Q: The target is a phasin domain-containing protein from Sedimenticola.

Target sequence: MLHRTIPFIFGADTMITAKENLDMIKELSTSSFETARAFGELNLRIWEKMVEKQMETFNLFMDTGIEQMKLSTETKDIKDLSSGQTELAKKFGEALVAKGREGLEVANEARDEYRTLVEKSVNTFTTKVSEVAQKAA

Starting minibinder sequence: DKKEEKKELIKLFFDEMKKAVTKVFGYLFEELREGGGDGGGIFEGFFLFFFLNNFVAALEFMFKFFEKLLEDD

Modelled complex:
Amino acid sequence: MLHRTIPFIFGADTMITAKENLDMIKELSTSSFETARAFGELNLRIWEKMVEKQMETFNLFMDTGIEQMKLSTETKDIKDLSSGQTELAKKFGEALVAKGREGLEVANEARDEYRTLVEKSVNTFTTKVSEVAQKAA
Amino acid sequence: DKKEEKKELIKLFFDEMKKAVTKVFGYLFEELREGGGDGGGIFEGFFLFFFLNNFVAALEFMFKFFEKLLEDD
Repeated sequence: MLHRTIPFIFGADTMITAKENLDMIKELSTSSFETARAFGELNLRIWEKMVEKQMETFNLFMDTGIEQMKLSTETKDIKDLSSGQTELAKKFGEALVAKGREGLEVANEARDEYRTLVEKSVNTFTTKVSEVAQKAA
Repeated sequence: DKKEEKKELIKLFFDEMKKAVTKVFGYLFEELREGGGDGGGIFEGFFLFFFLNNFVAALEFMFKFFEKLLEDD
């Protein structure tokens, strides 16, 4: 039914041109979908790594808080409590620096993976556009 | 009393933890800035800012949790 209406306007040359345009649209649409899926998969992987590092750091906070509570309940002399708090704070600070550096490593990996995906996506798009332009010439 | 004194020490410790988080992340932002050049490190900066805000929120939650636990004793 739809084909009966369309042929009134288009001849054989127009049908060949329309097929080439439809093939181009299909190819670009497929490439765009694959690119979007690749970005979605990368986002999910990066998110999982970020959550893992947040959980590890949250555990550091909880462990430190539990040690503080133990120190507060088990230490009777204020001087001993103050000394224990100082040592706990030093241990926490050192561990926090280590976790921060691990977080930066995750961020560095993410940046490199995103950069690679963007470069690949741009190259794919540019190549397909050039192929279409050559055919139209 | 002794219960009130413990609450104050716990509050002080969590305040120091928040200061330590801020100081460590400040240090890491400076390292990132020195190593990144122009426009470099923006992506890493968003990650650090995200972590910083979540860790500060977690510390606030933990302080309120332990404060309430002490009151129930």

A: All structures and binding outcomes here are computed, not measured.

Q: Would one expect p.Val21Ile to bind less well than the starting design?

A: Yes, weaker binding is predicted. The binder's Val21, in its first helix, rests against the target's Phe92 and Leu96. Isoleucine adds only a methyl group, yet no reliable complex emerges, so the cause is unclear.

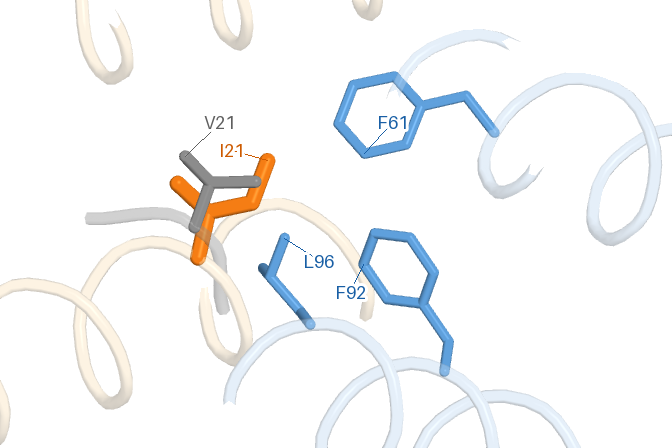
Binder mutation p.Val21Ile, with the old side chain gray, the new one orange, and target Phe61, Phe92 and Leu96 blue. Dashes in these pictures mark polar contacts in a single prediction; the text goes by what most predictions agree on, which may be fewer bonds.

Q: Is p.Leu28Gln a gain or a loss?

A: A predicted loss. The binder's Leu28 covers the target's Gly100 and Leu104, a patch that probably suits a polar amide poorly, though this candidate's placement is uncertain.

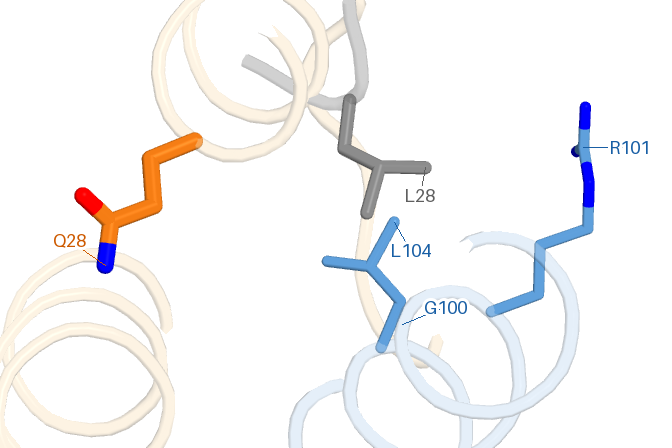
p.Leu28Gln laid onto the earlier pose, beside target Gly100, Arg101 and Leu104.

Q: Does p.Ile10Val weaken or strengthen the grip?

A: It greatly strengthens the predicted grip. This first-helix side chain moves from the target's Met69 to Gln68, and the binder's Glu44 reaches target Leu104. The smaller residue may let the helices settle better. This becomes the best design so far.

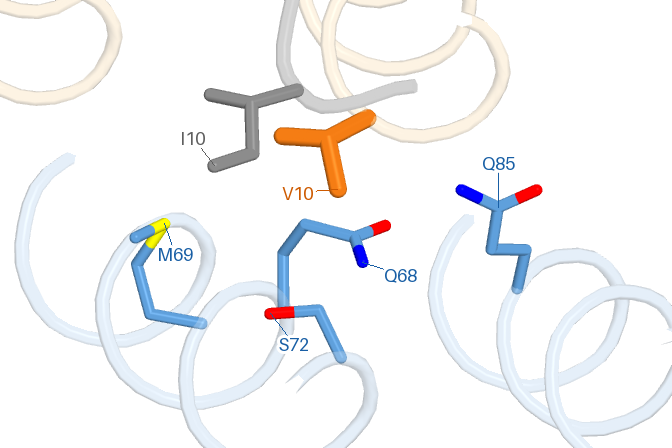
p.Ile10Val with target Gln68, Met69 and Ser72.

Q: With that carried forward, are p.Glu16Leu, p.Val21Ile and p.Phe66Leu together an upgrade or a downgrade?

A: A large predicted downgrade. Binder position 16 has no lasting contact either way, and Ile21 adds target Phe92. In the second helix, Phe66 spans the target's Met62, Gly65, Ile66 and Met69, whereas leucine only grazes Met69. The salt bridge from binder Glu31 to target Arg101 also goes. Losing the ring may matter, but it isn't tested alone.

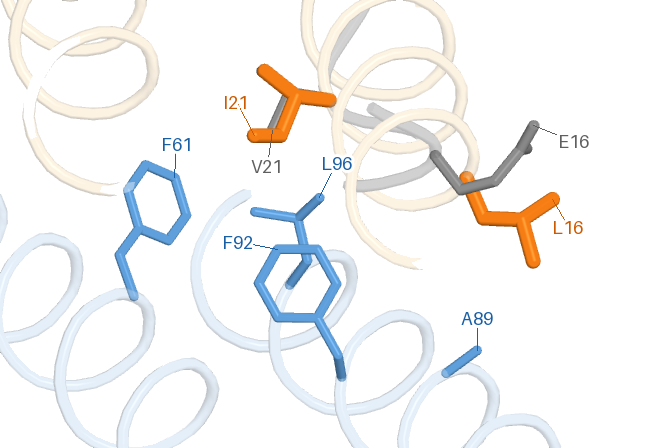
p.Val21Ile and p.Glu16Leu with target Phe61, Phe92 and Leu96.

Q: Does the candidate with p.Lys6Arg, p.Leu59Phe and p.Leu70Asn beat the best design so far?

A: No, it is modelled as poorer. Like lysine, the binder's Arg6 hydrogen-bonds to the backbone of target Ser72 and Thr75, adding Lys76, but it stops leaning on Ile78. Binder position 59 stays on target Phe61, while Asn70 nearly loses target Met69. Reduced nonpolar contact is a plausible cause.

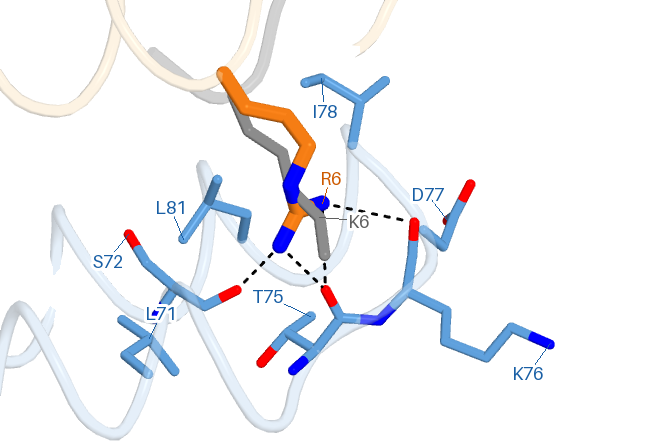
p.Lys6Arg with target Ser72, Thr75, Lys76, Ile78 and Leu81.

Q: Do p.Glu31Gly, p.Glu44Ala and p.Phe55His improve affinity?

A: No, predicted affinity drops sharply, and no dependable pose remains. The binder's Glu31 and Glu44 pair with the target's Arg101 and Arg111, which glycine and alanine cannot do. Histidine also replaces a greasier ring lying on target Gln54, Thr57 and Phe61. The effects can't be separated.

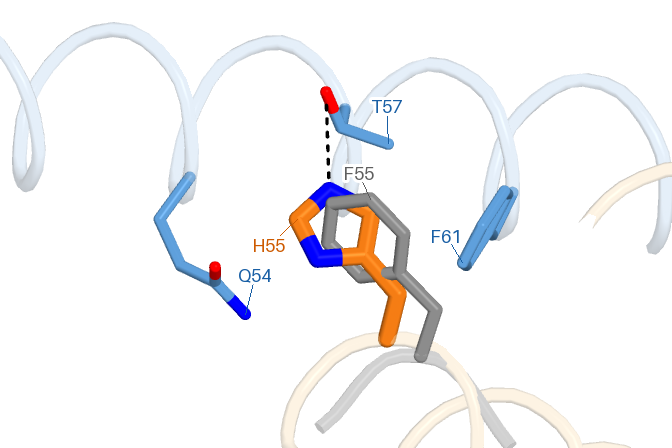
p.Phe55His with target Gln54, Thr57 and Phe61.

Q: Should p.Val24Phe bind less well than the best design so far?

A: Yes, far weaker binding is expected. The binder's Val24 fits against the target's Leu96 and Val97. A ring may be too bulky there, though the model finds no convincing arrangement to confirm it.

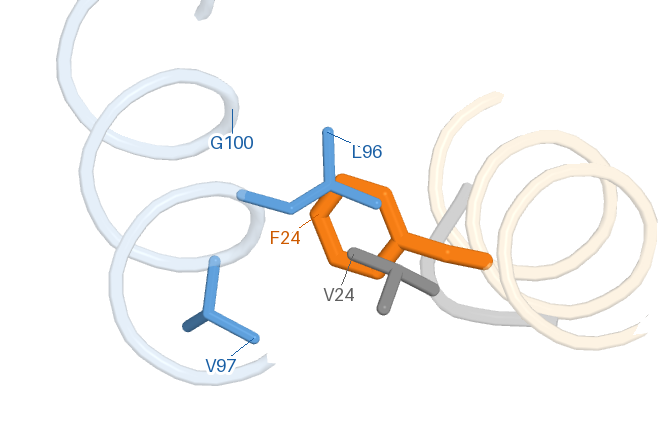
p.Val24Phe with target Leu96, Val97 and Gly100.

Q: Is p.Val21Ile with p.Ala58Asn a gain or a loss?

A: A large predicted loss. The binder's Val21 touches target Phe61 and Leu96, and its Ala58 touches target Phe58. Both grow, which might crowd these aromatics, but the resulting pose is too uncertain to tell.

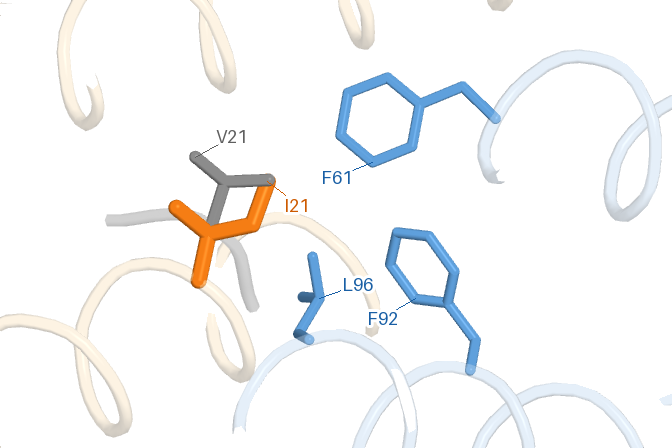
p.Val21Ile with target Phe61, Phe92 and Leu96.

Q: Does p.Leu9Asn loosen or tighten the hold?

A: It loosens the modelled hold considerably. The binder's Leu9 lies against target Ile78 and Leu81. Asparagine adds a hydrogen bond to target Gln85 but loses Ile78, and the binder's Lys6 and Val10 shed contacts too. In this design, the new bond apparently can't compensate.

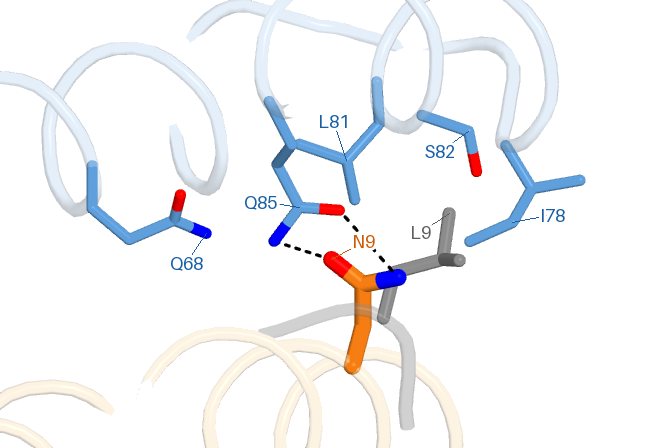
p.Leu9Asn with target Ile78, Leu81 and Gln85.

Q: Are p.Leu28Asn, p.Phe43Val and p.Phe50Trp an upgrade or a downgrade?

A: A steep predicted downgrade, without a trustworthy pose. The binder's Leu28 again turns polar, Phe43 gives up the ring that meets target Ala110, Arg111 and Tyr114, and Phe50 grows beside target Met50 and Gln54. Any of these could contribute.

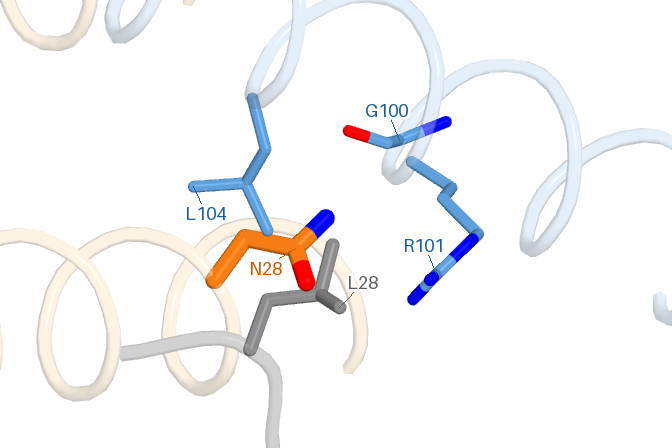
p.Leu28Asn with target Gly100, Arg101 and Leu104.

Q: Do p.Val10Ala, p.Met17Leu and p.Ala58Trp make a better binder?

A: No, a much poorer one is predicted. The binder's Val10 shrinks beside target Gln68, its flexible Met17 becomes branched beside target Thr64 and Phe92, and a large ring arrives next to target Phe58. With no credible complex, the cause stays open.

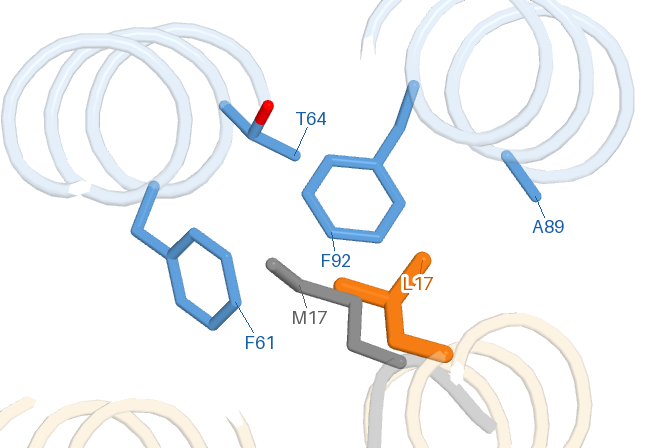
p.Met17Leu with target Thr64 and Phe92.

Q: Does p.Glu16Leu alone improve affinity?

A: No, computed affinity is steady. Neither side chain holds on to the target, although a few binder contacts elsewhere fade. This suggests it contributes little to the earlier loss alongside p.Val21Ile and p.Phe66Leu. It is not kept.

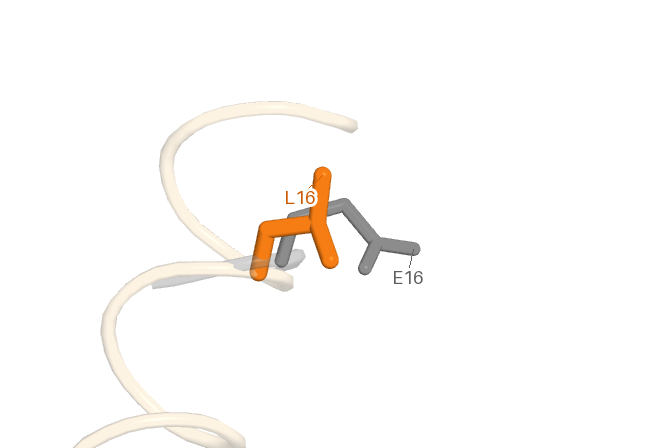
p.Glu16Leu, with no target residue close enough to draw.

Q: Would one expect weaker binding from p.Val21Ile, p.Tyr27Lys and p.Met62Val?

A: No, better binding is predicted, and all three carry forward. The binder's Ile21 keeps target Phe61 and Leu96, and its Val62 keeps target Phe58, Phe61 and Met62. Lys27 loses the tyrosine's hydrogen bond to target Arg101. The binder's own Phe61 and Phe65 now reach the target, perhaps because valine leaves room. No single mutation can take credit, but Ile21 evidently depends on its surroundings.

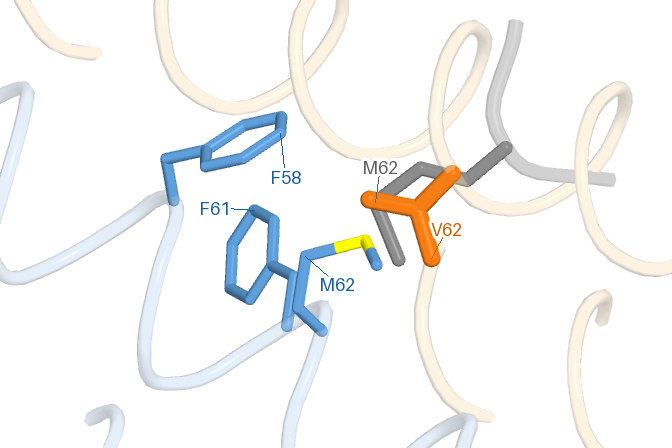
p.Met62Val with target Phe58, Phe61 and Met62.

Q: Are p.Glu44Leu, p.Phe55Tyr and p.Leu59Val a gain or a loss?

A: A loss, by prediction. The binder's Leu44 still touches target Arg111 but cannot form the salt bridge. Tyr55 keeps target Thr57 and gains Gln54, while leaving Phe61, Leu96 and Lys99. Val59 stays on target Phe61. The missing charge pair may be part of the cost.

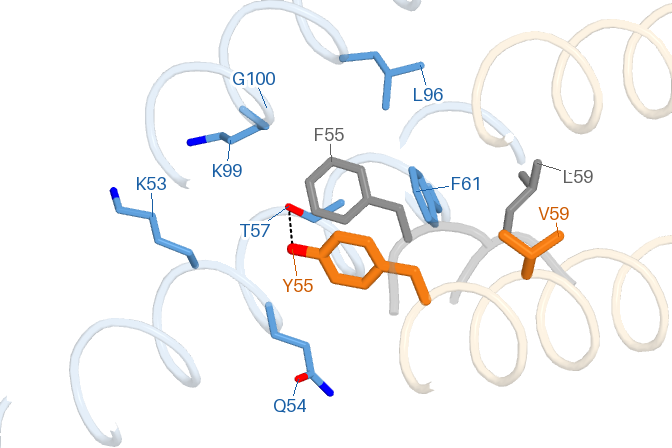
p.Phe55Tyr and p.Leu59Val with target Gln54, Thr57, Phe61 and Leu96.

Q: Do p.Phe55Asn and p.Leu59Ala weaken or strengthen the grip?

A: They strengthen it in the model, giving a new best design so far. The binder's Asn55 gives up target Leu96 and Lys99 but hydrogen-bonds to Gln54 and Thr57, and both new residues still touch target Phe61. A small amide plausibly suits those polar neighbours, though alanine's share is unknown.

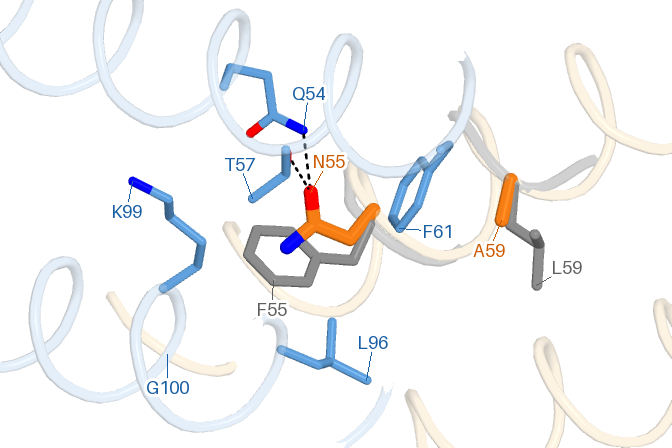
p.Phe55Asn and p.Leu59Ala with target Gln54, Thr57 and Phe61.

Q: Is p.Leu9Ile with p.Ala58Lys an upgrade or a downgrade?

A: Neither; a sideways move is predicted, and they aren't kept. The binder's Ile9 preserves leucine's contacts. Lys58 hydrogen-bonds to target Gln54 and Thr57, but binder Asn55 loses its bond to Gln54, so the changes may offset each other.

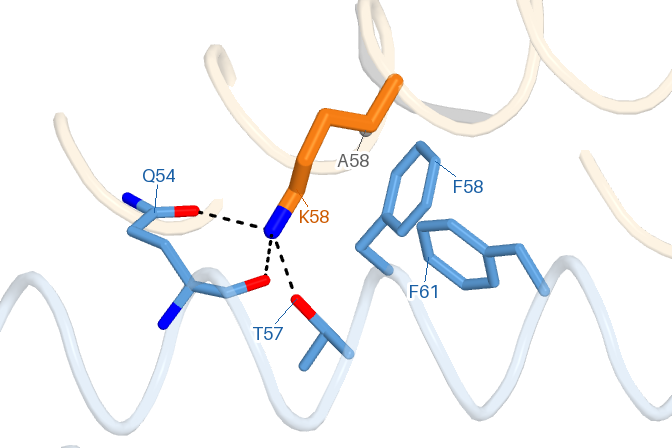
p.Ala58Lys with target Gln54, Thr57, Phe58 and Phe61.

Q: Do p.Lys6Leu, p.Ala58Asn and p.Asp73Gln beat the best design so far?

A: No, they are predicted to bind far more poorly. The binder's Leu6 cannot make lysine's hydrogen bonds to the backbone of target Ser72 and Thr75, and nearby binder residues lose target Lys76 and Ile78. Asn58 adds target Phe58, while the binder's tail residue 73 stays unengaged. The first helix may have lost an anchor, though these mutations aren't separated.

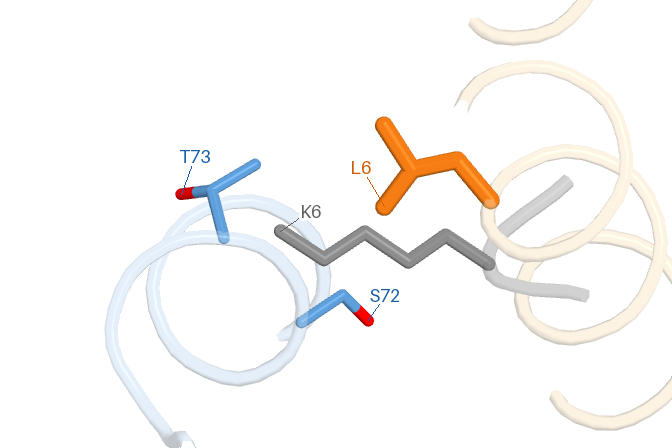
p.Lys6Leu with the old binder laid onto the new pose, beside target Ser72 and Thr73.

Q: Do p.Leu9Glu, p.Phe51Ile and p.Phe66Tyr improve affinity?

A: No, predicted affinity falls. The binder's Glu9 loses target Ile78 and Gln85. Its Phe51 spreads over target Lys53, Gln54, Thr57 and Gly103, whereas isoleucine only brushes Met50 and Gln54. Tyr66 adds a hydrogen bond to the backbone of target Met62, seemingly too little to make up for this.

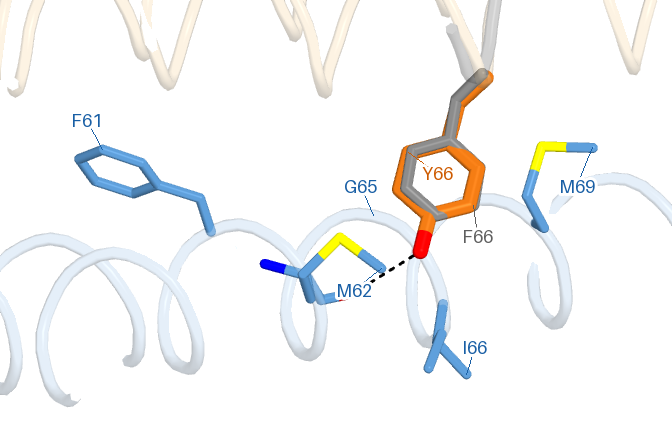
p.Phe66Tyr with target Met62, Gly65, Ile66 and Met69.

Q: Should p.Leu9Asn bind less well when made on the current best design so far?

A: No, comparable binding is expected, and it isn't kept. The binder's Asn9 trades packing on target Ile78 and Leu81 for a hydrogen bond to Gln85. The contacts don't explain why it costs so much less here than in the earlier design.

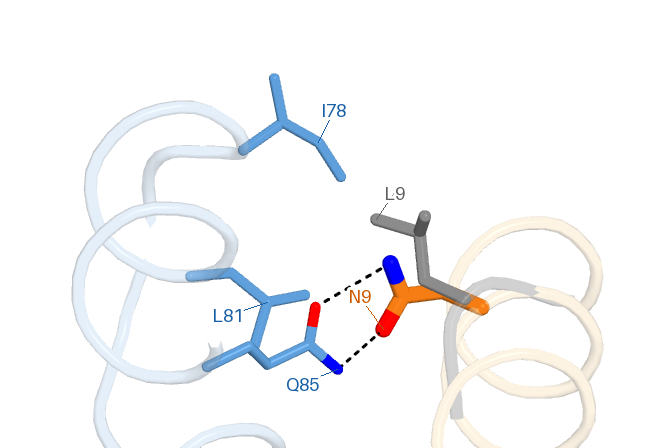
p.Leu9Asn with target Ile78, Leu81 and Gln85.

Q: Which design is best overall?

A: The one carrying p.Ile10Val, p.Val21Ile, p.Tyr27Lys, p.Phe55Asn, p.Leu59Ala and p.Met62Val. It is predicted to bind far better than the start, with a confidently modelled interface.

Final sequence: DKKEEKKELVKLFFDEMKKAITKVFGKLFEELREGGGDGGGIFEGFFLFFFLNNNVAAAEFVFKFFEKLLEDD

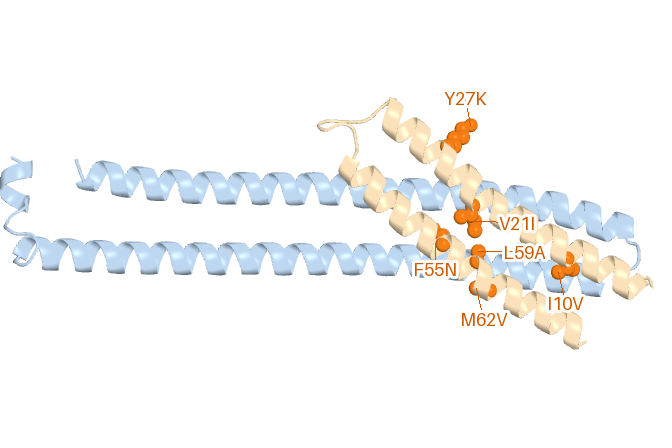
The final complex, with the target pale blue, the binder pale orange and side chains that differ from the start as orange spheres.

Q: What does this target want from a binder?

A: The predictions favor two largely nonpolar helical faces. On the binder's first helix, Phe13, Phe14, Met17 and Ile21 cover target residues including Gln68, Leu88 and Phe92. Single mutations support valine at binder positions 10 and 24 and leucine at 28. Leucine is the safer choice at 9, although asparagine's effect depends on context.

On the second helix, the favored design keeps rings at 43, 47, 51, 63 and 66, with compact Asn55, Ala58, Ala59 and Val62 around the target's Phe61. Polar residues have specific partners: binder Asn55 with target Gln54 and Thr57, binder Lys6 with the backbone of target Ser72 and Thr75, and binder Glu31 and Glu44 with target Arg101 and Arg111.

The predictions argue against a ring at binder position 24 or an amide at 28. Less certainly, since these changes come only in combinations, they argue against removing Lys6, Glu31, Glu44 or the rings at 43, 51 and 66.